# Mutating a minibinder against a Gelidibacter DUF1232 protein

The target was a DUF1232 domain-containing protein from Gelidibacter.

Target sequence: MKFTKQQAEQEHQKAAKKFSKEDLNQILKKDDELKTKFKNNKNLLHYWEDFKLLFSLIRDYSKGIYTQIPWLSIVSIGAALAYILSPIDAIPDFIPVVGLIDDAAVFAFCLRLLSKDIEDYKNWKDNRS

Starting binder sequence: QEELLERAMDAAEGDEDFKRWFVSWALNFVEKAKAAGGFSPEEALELKRASSEEMLSGLRDFLELQAQ

Here is the predicted structure of the unmutated complex.
Amino acid sequence: MKFTKQQAEQEHQKAAKKFSKEDLNQILKKDDELKTKFKNNKNLLHYWEDFKLLFSLIRDYSKGIYTQIPWLSIVSIGAALAYILSPIDAIPDFIPVVGLIDDAAVFAFCLRLLSKDIEDYKNWKDNRS
Amino acid sequence: QEELLERAMDAAEGDEDFKRWFVSWALNFVEKAKAAGGFSPEEALELKRASSEEMLSGLRDFLELQAQ
Repeated sequence: MKFTKQQAEQEHQKAAKKFSKEDLNQILKKDDELKTKFKNNKNLLHYWEDFKLLFSLIRDYSKGIYTQIPWLSIVSIGAALAYILSPIDAIPDFIPVVGLIDDAAVFAFCLRLLSKDIEDYKNWKDNRS
Repeated sequence: QEELLERAMDAAEGDEDFKRWFVSWALNFVEKAKAAGGFSPEEALELKRASSEEMLSGLRDFLELQAQ
């Protein structure tokens, strides 16, 4: 799959069709599994505080408490977490596979793509009365 | 390698087109993982390798566009 402007538009329409609020709610139900994944992988553990922040963001969105964020950004968080929840944990860390992107790299991409959205959520959360 | 990843993350920050691509890439992987109906370790490794190659190719294409 090649990155192009046209393909990005096609993939956006495809993603919007397939990801629903029910998918988001299913991810929210897997809190304990996600915590385990982040705590048991040293590369993901680096992002533990960021994970807690993003998880609270999608939870507040799902409750209707914080909706000042584009749906594409919510789907981005959901897609990254769904990727991490994938049952492809069986890949042994001791096999040297050059070029393999681990789950922590996927999460780091998500954080970088959403840096403005995350800052906005933090400001909103800090200013709640 | 890792330098490619770091450069791509810096260039992709806040880019809406790359965000859409990232979503599609991640959800496509999840769908493939669900559709396989149980994995041998070899099948799981191949799926992860293929997905990683797709991401690395996408990052290289994105950086080439940025250089223009």

All structures and binding outcomes here were computed predictions, not measurements.

## Round 1

The starting binder received Asp17→Glu, Ala44→Lys and Met55→Phe. Asp17 had formed a salt bridge with target Lys5, Ala44 had touched target Ile88, and Met55 had rested on target Ile101 and Phe109.

Predicted binding under these mutations improved, and the variant became the template, the design on which further mutations were made. Phe55 met the same two hydrophobic residues, perhaps covering them better with its ring. Glu17 touched target Lys5 without the salt bridge, and Lys44 found no lasting partner. No single mutation could be given the credit.

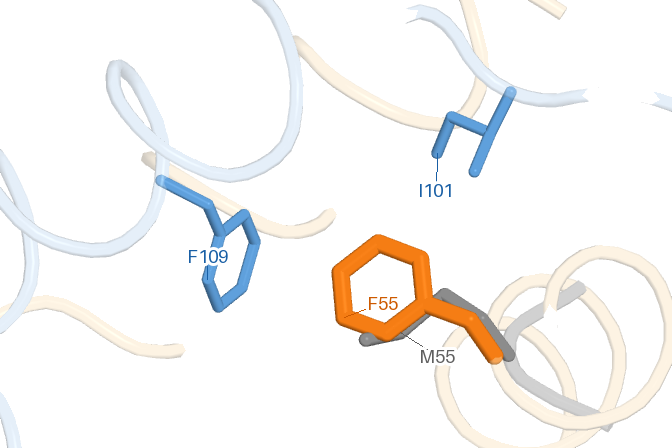
Binder Met55→Phe, with the old side chain in gray, the new one in orange, and target Ile101 and Phe109 in blue. The close-ups each come from a single predicted structure, whose polar contacts are dashed; the text follows the consensus of the predictions, so the two can differ.

## Round 2

Arg20→Ile replaced a helix 2 residue that had lain against target Ala8, His12 and Leu72 and formed a salt bridge with target Glu9.

With this mutation applied, contact with the target was expected to weaken, so the template stayed. Ile20 touched target Ala8, Glu11 and His12 but missed Glu9 and Leu72. A short, uncharged side chain probably could not span this partly polar patch.

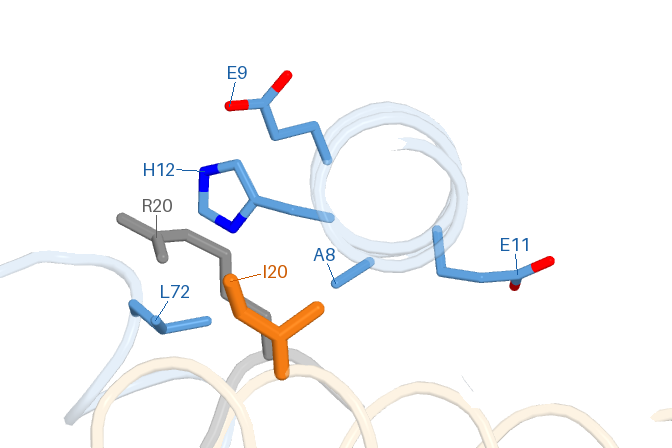
Binder Arg20→Ile beside target Ala8, Glu9, Glu11, His12 and Leu72.

## Round 3

Val30→Leu, Ser52→Asn and Glu54→Ala came together. Val30 had touched target Ala82, and Glu54 had grazed target Met1. Ser52 had sat against target Leu100 and Ile101, hydrogen bonding to the latter's backbone.

Had these been adopted, the target was predicted to be held more weakly. Yet those contacts all survived, and Asn52 added a hydrogen bond to target Tyr83. The contacts did not explain the decline, a reminder that an extra hydrogen bond need not make a better design.

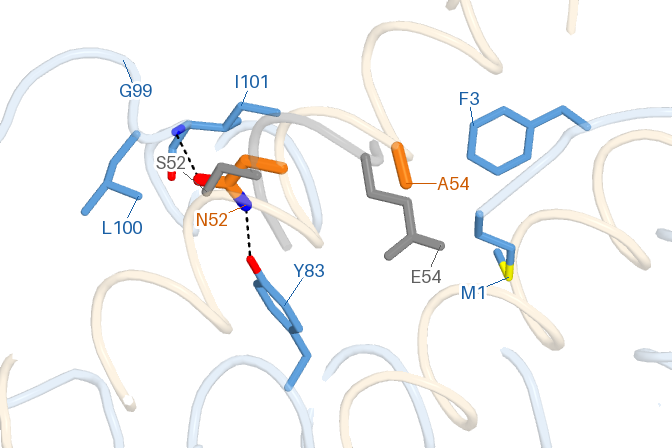
Binder Ser52→Asn and Glu54→Ala with target Met1, Tyr83, Leu100 and Ile101.

## Round 4

The next mutations were Asp10→Trp, Ala12→Phe and Ala33→Asn. Asp10 had formed a salt bridge with target Arg112, while Ala12 and Ala33 had only brushed target Leu113 and Ser86, respectively.

In the modelled complex, this was a strongly affinity-reducing change, and it was dropped. Trp10 lay against target Arg112 with no charge to offer, Phe12 gained no real contact, and Asn33 reached target Ser86. Losing the charge pair while adding unproductive bulk was a plausible cause.

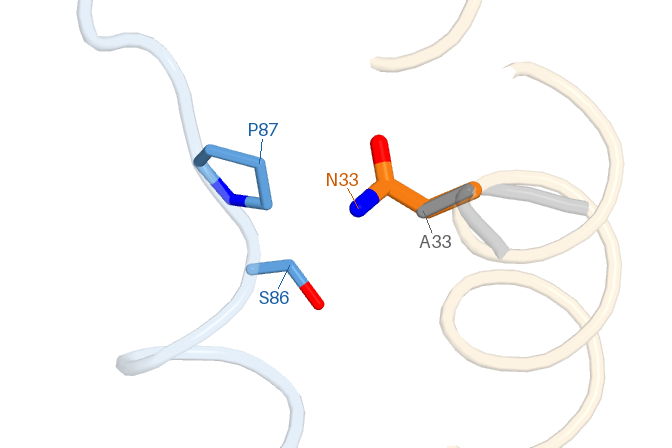
Binder Ala33→Asn near target Ser86 and Pro87.

## Round 5

This round combined Leu5→Ile, Glu13→Ala and Phe29→Arg. Leu5 had skimmed target Ile101, Ala105 and Phe109. Glu13, in a loop, had touched target Arg112 and hydrogen bonded to target Ser115, and Phe29 had rested on target Tyr83 and Ser86.

Computed binding under the combination was severely impaired, and the template stood. Ile5 grazed only target Ile101, Ala13 lost the hydrogen bond, and Arg29 kept only target Tyr83. Losses at several separate sites may have added up.

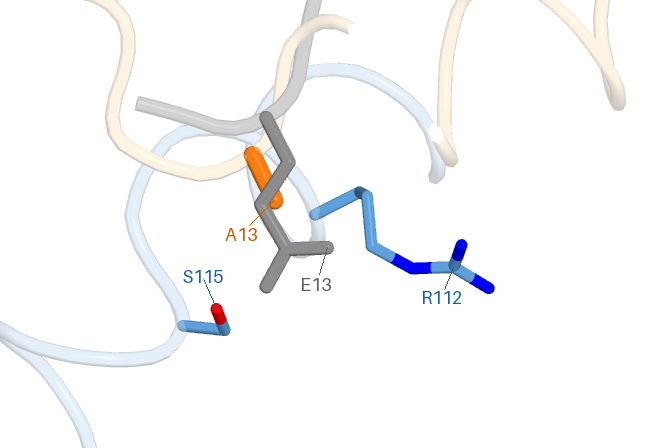
Binder Glu13→Ala next to target Arg112 and Ser115.

## Round 6

The template received Glu17→Ser, Phe22→Leu and Asp61→Glu. Phe22, on helix 2, had nestled among target Ala80, Val106, Cys110 and Leu113. Glu17 had touched target Lys5, and Asp61 target Lys2.

When these were applied, the predicted interaction weakened sharply, and none was kept. Leu22 reached only target Phe109 and Leu113, and Ser17 made little contact, although Glu61 gained a hydrogen bond to the backbone of target Phe3. Leucine probably underfilled a hydrophobic pocket, but it was not tested alone.

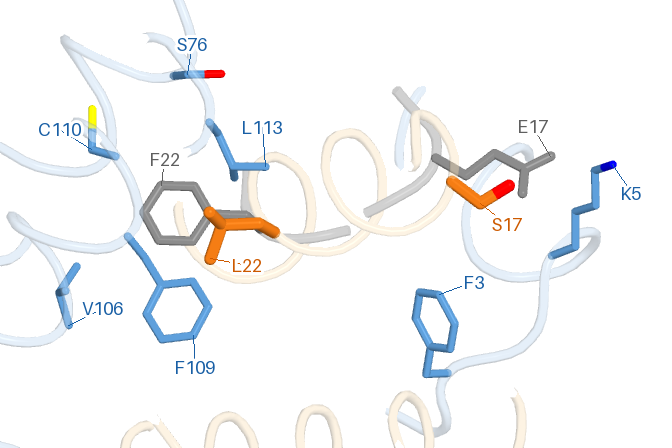
Binder Phe22→Leu and Glu17→Ser with target Lys5, Val106, Phe109, Cys110 and Leu113.

## Round 7

Phe29→Arg was tried by itself, replacing the helix 2 ring that had lain on target Tyr83 and Ser86.

With arginine there, the target was expected to be held less tightly, so the template kept phenylalanine. Arg29 touched only target Tyr83, and a flexible, charged chain likely suited that surface less than a ring did. The decline was smaller than in round 5, suggesting that the other two mutations there had added to the harm.

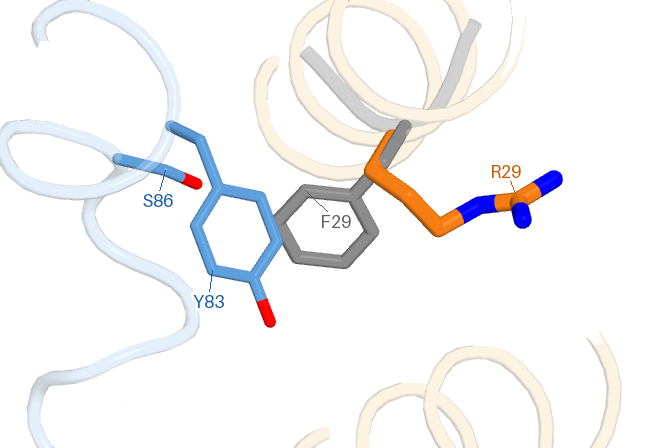
Binder Phe29→Arg beside target Tyr83 and Ser86.

## Round 8

Leu56→Asn altered a helix 3 residue that had leaned on target Ile101.

For the complex, this was predicted to be an affinity-reducing change, and it was set aside. Asn56 only skimmed target Gly99 and Ile101. Asparagine is close to leucine in shape but polar, so it was probably a poor partner for an isoleucine side chain.

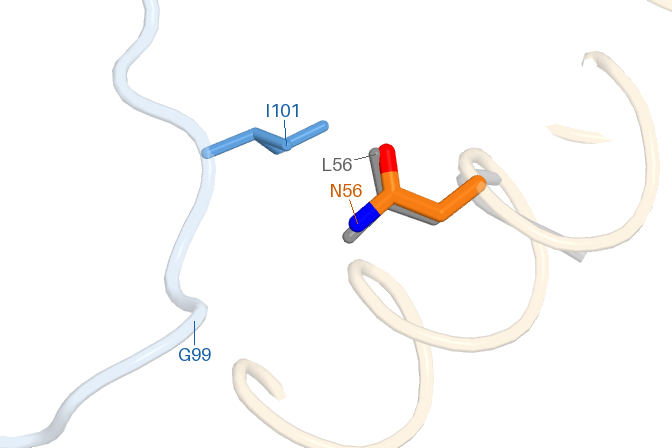
Binder Leu56→Asn near target Gly99 and Ile101.

## Round 9

Leu5→Ile, Met9→Ile and Ala12→Tyr all fell in helix 1. Met9 had stretched across target Ala108, Phe109 and Arg112, whereas Leu5 and Ala12 had made only glancing contacts.

Modelled binding under this set was greatly impaired, leaving the template unchanged. Ile5 reached target Ala105, and Tyr12 met target Arg112 and Leu113. Ile9 gained a backbone hydrogen bond to target Arg112 but lost target Ala108. Binder Glu13 lost its hold on target Arg112 and Ser115, so the bulky tyrosine may have displaced a useful neighbor.

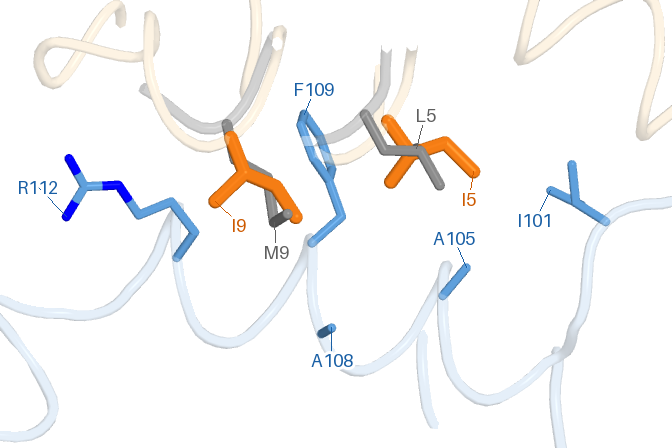
Binder Met9→Ile and Leu5→Ile with target Ile101, Ala105, Ala108, Phe109 and Arg112.

## Round 10

Trp21→Ile, Val30→Trp and Arg49→Met followed. Trp21 had covered target Met1 and Phe3, Val30 had touched target Ala82, and Arg49 had brushed target Val97, Val98 and Leu100.

With these applied, contact with the target was expected to weaken greatly, and they were discarded. Trp30 added target Phe19 and a hydrogen bond to target Asp23, and Met49 settled on target Val97. However, Ile21 no longer reached the target's N-terminus, and binder Glu13, Glu17 and Arg20 also lost contacts. These losses apparently outweighed the gains.

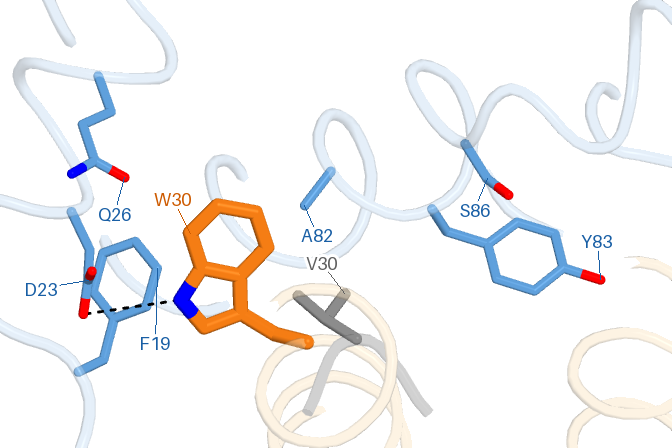
Binder Val30→Trp among target Phe19, Asp23, Ala82 and Tyr83.

## Round 11

This variant carried Ala8→Val, Ala12→Met and Ser52→Val. Binder Ala8 had touched target Phe109, Ala12 had grazed target Leu113, and Ser52 had hydrogen bonded to the backbone of target Ile101.

The variant was predicted to hold the target far more weakly and was not adopted. Val8 kept its partner, and Met12 spread over target Phe109, Arg112 and Leu113. Val52 met target Ile91, Val98 and Ile101 but, lacking a hydroxyl, lost the hydrogen bond. That loss or crowding at position 12 could have been responsible.

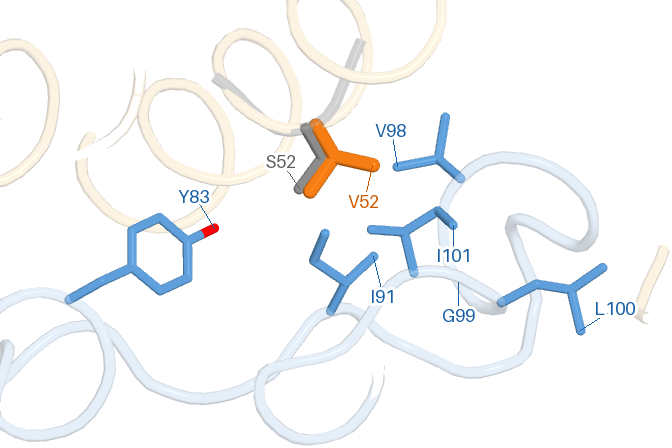
Binder Ser52→Val with target Ile91, Val98, Leu100 and Ile101.

## Round 12

Arg20→Asn put a small polar residue where arginine had paired with target Glu9 and touched target Ala8, His12 and Leu72.

In the computed complex, the change was affinity-reducing, and arginine stayed. Asn20 hydrogen bonded to target His12 but lost the other partners. Since isoleucine had also fallen short, this position seemed to favor length or positive charge over polarity alone.

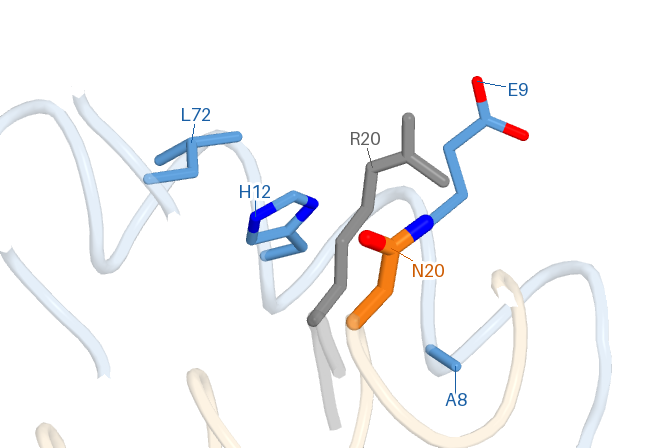
Binder Arg20→Asn beside target Ala8, Glu9, His12 and Leu72.

## Round 13

Gln1→Glu, Met9→Gln and Leu65→Glu were made together. Gln1 had skimmed target Leu100 and Ile101, Met9 had lain across target Ala108, Phe109 and Arg112, and Leu65 had touched target Phe3.

Predicted binding under these mutations was heavily impaired, so none went forward. Glu1 had no stable contact, Gln9 retained only target Arg112, and Glu65 traded its packing for a salt bridge with target Lys5. The loss of hydrophobic contact was the likeliest explanation.

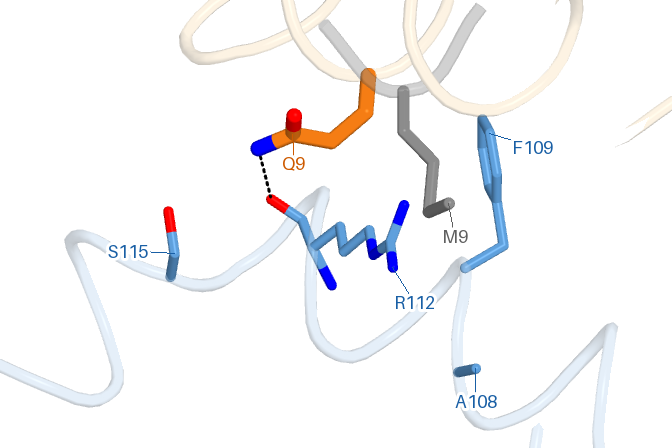
Binder Met9→Gln near target Ala108, Phe109, Arg112 and Ser115.

## Round 14

The mutations were Glu17→Asp, Phe29→His and Leu65→Glu. Glu17 had touched target Lys5, Phe29 target Tyr83 and Ser86, and Leu65 target Phe3.

When they were applied, the interaction was expected to persist about unchanged, and the template was retained. Asp17 and Glu65 both touched target Phe3. His29, like arginine earlier, kept target Tyr83 and lost target Ser86, hinting that a flat ring mattered more than the serine contact. The tolerance of Glu65 here also cast suspicion on Met9→Gln in round 13.

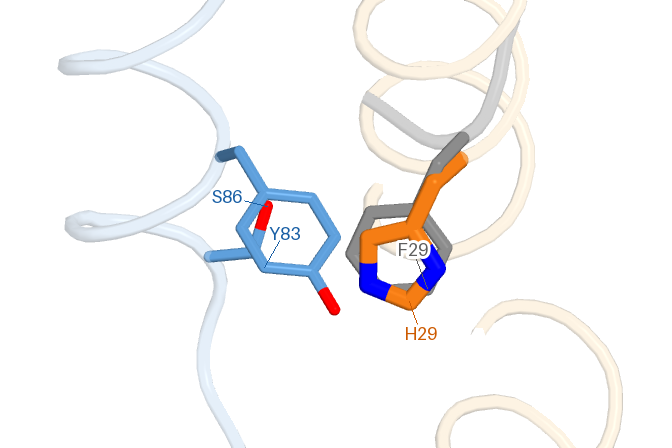
Binder Phe29→His beside target Tyr83 and Ser86.

## Round 15

Phe18→Met changed a residue near the start of helix 2 that had contacted target Phe3, Phe109 and Leu113.

With this mutation adopted, the target was predicted to be held more tightly, and the variant became the new template. Met18 itself touched only target Phe109, and binder Ala8 lost that contact. However, binder Gly14 gained a backbone-to-backbone hydrogen bond with target Leu113, Glu13 settled against target Ser115, and Leu5 reached target Ala105. The flexible methionine may have let the adjoining loop sit closer.

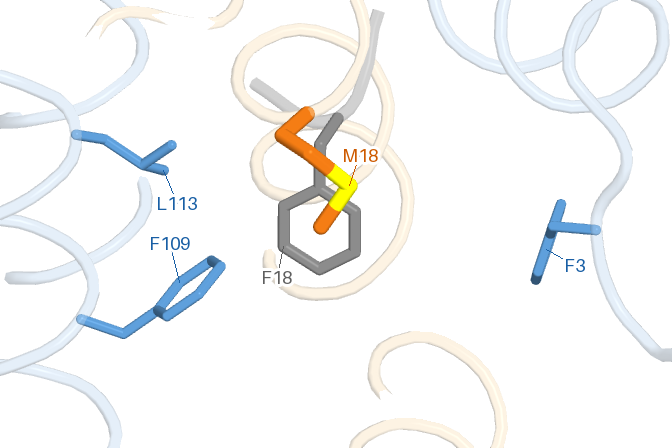
Binder Phe18→Met with target Phe3, Phe109 and Leu113.

## Round 16

Val23→Tyr enlarged a helix 2 residue that had rested on target Val75 and Ser76.

For the modelled complex, this was roughly an affinity-neutral change, and it was not carried forward. Tyr23 touched target Phe19, Leu72, Val75 and Ala79 and hydrogen bonded to the backbone of that phenylalanine. The site evidently had room, but the contacts did not explain why no benefit followed.

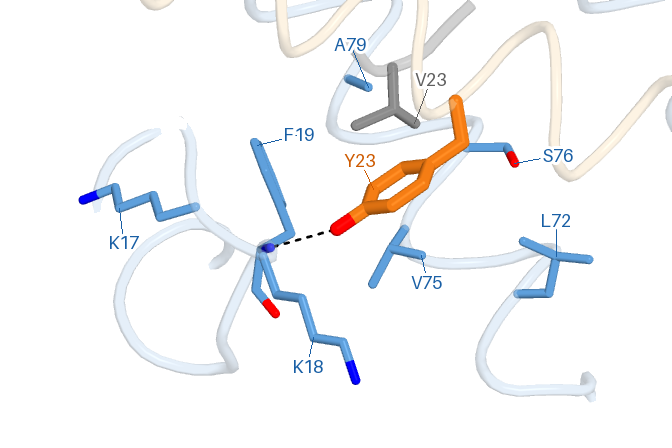
Binder Val23→Tyr among target Phe19, Leu72, Val75, Ser76 and Ala79.

## Round 17

Lys19→Glu, Ala26→Pro and Glu54→Phe were combined. Lys19 had lain along target Leu72, Leu113 and Leu114, with a hydrogen bond to target Ser73 and a salt bridge to target Asp117. Ala26 had touched target Ala79, and Glu54 had lacked a consistent partner.

Predicted binding under this combination was drastically impaired, and the template stood. The binder could not be placed reliably on the target, so no new contacts could be read. Glu19 might have repelled target Asp117, and proline might have distorted helix 2.

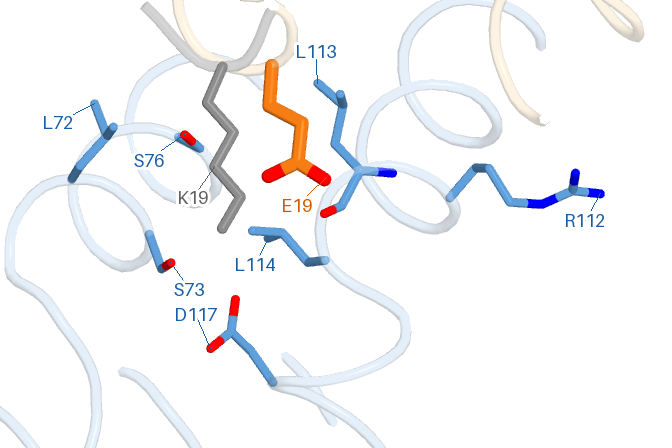
Binder Lys19→Glu, laid onto the template's pose, with target Leu72, Ser73, Leu113, Leu114 and Asp117.

## The resulting design

The best design came from round 15 and carried Asp17→Glu, Phe18→Met, Ala44→Lys and Met55→Phe. It was predicted to bind far better than the starting binder, with a confidently modelled interface.

Final binder sequence: QEELLERAMDAAEGDEEMKRWFVSWALNFVEKAKAAGGFSPEEKLELKRASSEEFLSGLRDFLELQAQ

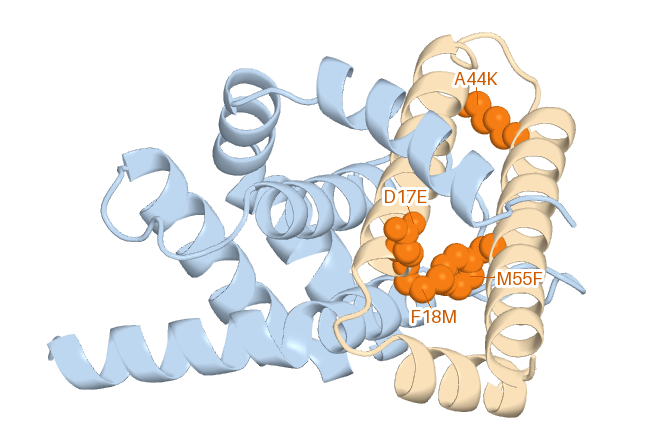
The whole final complex, with the target pale blue, the binder pale orange, and side chains that differ from the start as orange spheres.

## What the predictions favored

Binder helix 2 carried the center of the interface. The predictions favored a large aromatic at position 22, in the pocket around target Val106, Cys110 and Leu113, and rings at 21 and 29 against target Phe3 and Tyr83. They also favored long, positive side chains at 19 and 20, and flexible methionine over phenylalanine at 18. Single mutations supported the preferences at 18, 20 and 29, while the rest were inferred from combinations.

On the flanking helices, the better designs placed hydrophobic side chains at binder positions 9, 55 and 56, over target Phe109 and Ile101. They also kept polar links from binder Asp10 to target Arg112, from Glu13 to target Ser115, and from Ser52 to the backbone of target Ile101.

The predictions argued against a polar residue at binder position 56, a shorter, uncharged one at 20, and arginine at 29. Less certainly, because other mutations came with them, they disfavored bulk at 12, replacing Met9 or Ser52, reversing the charge at 19, and proline within helix 2. Added contacts alone were a poor guide, especially when they came at the expense of established ones.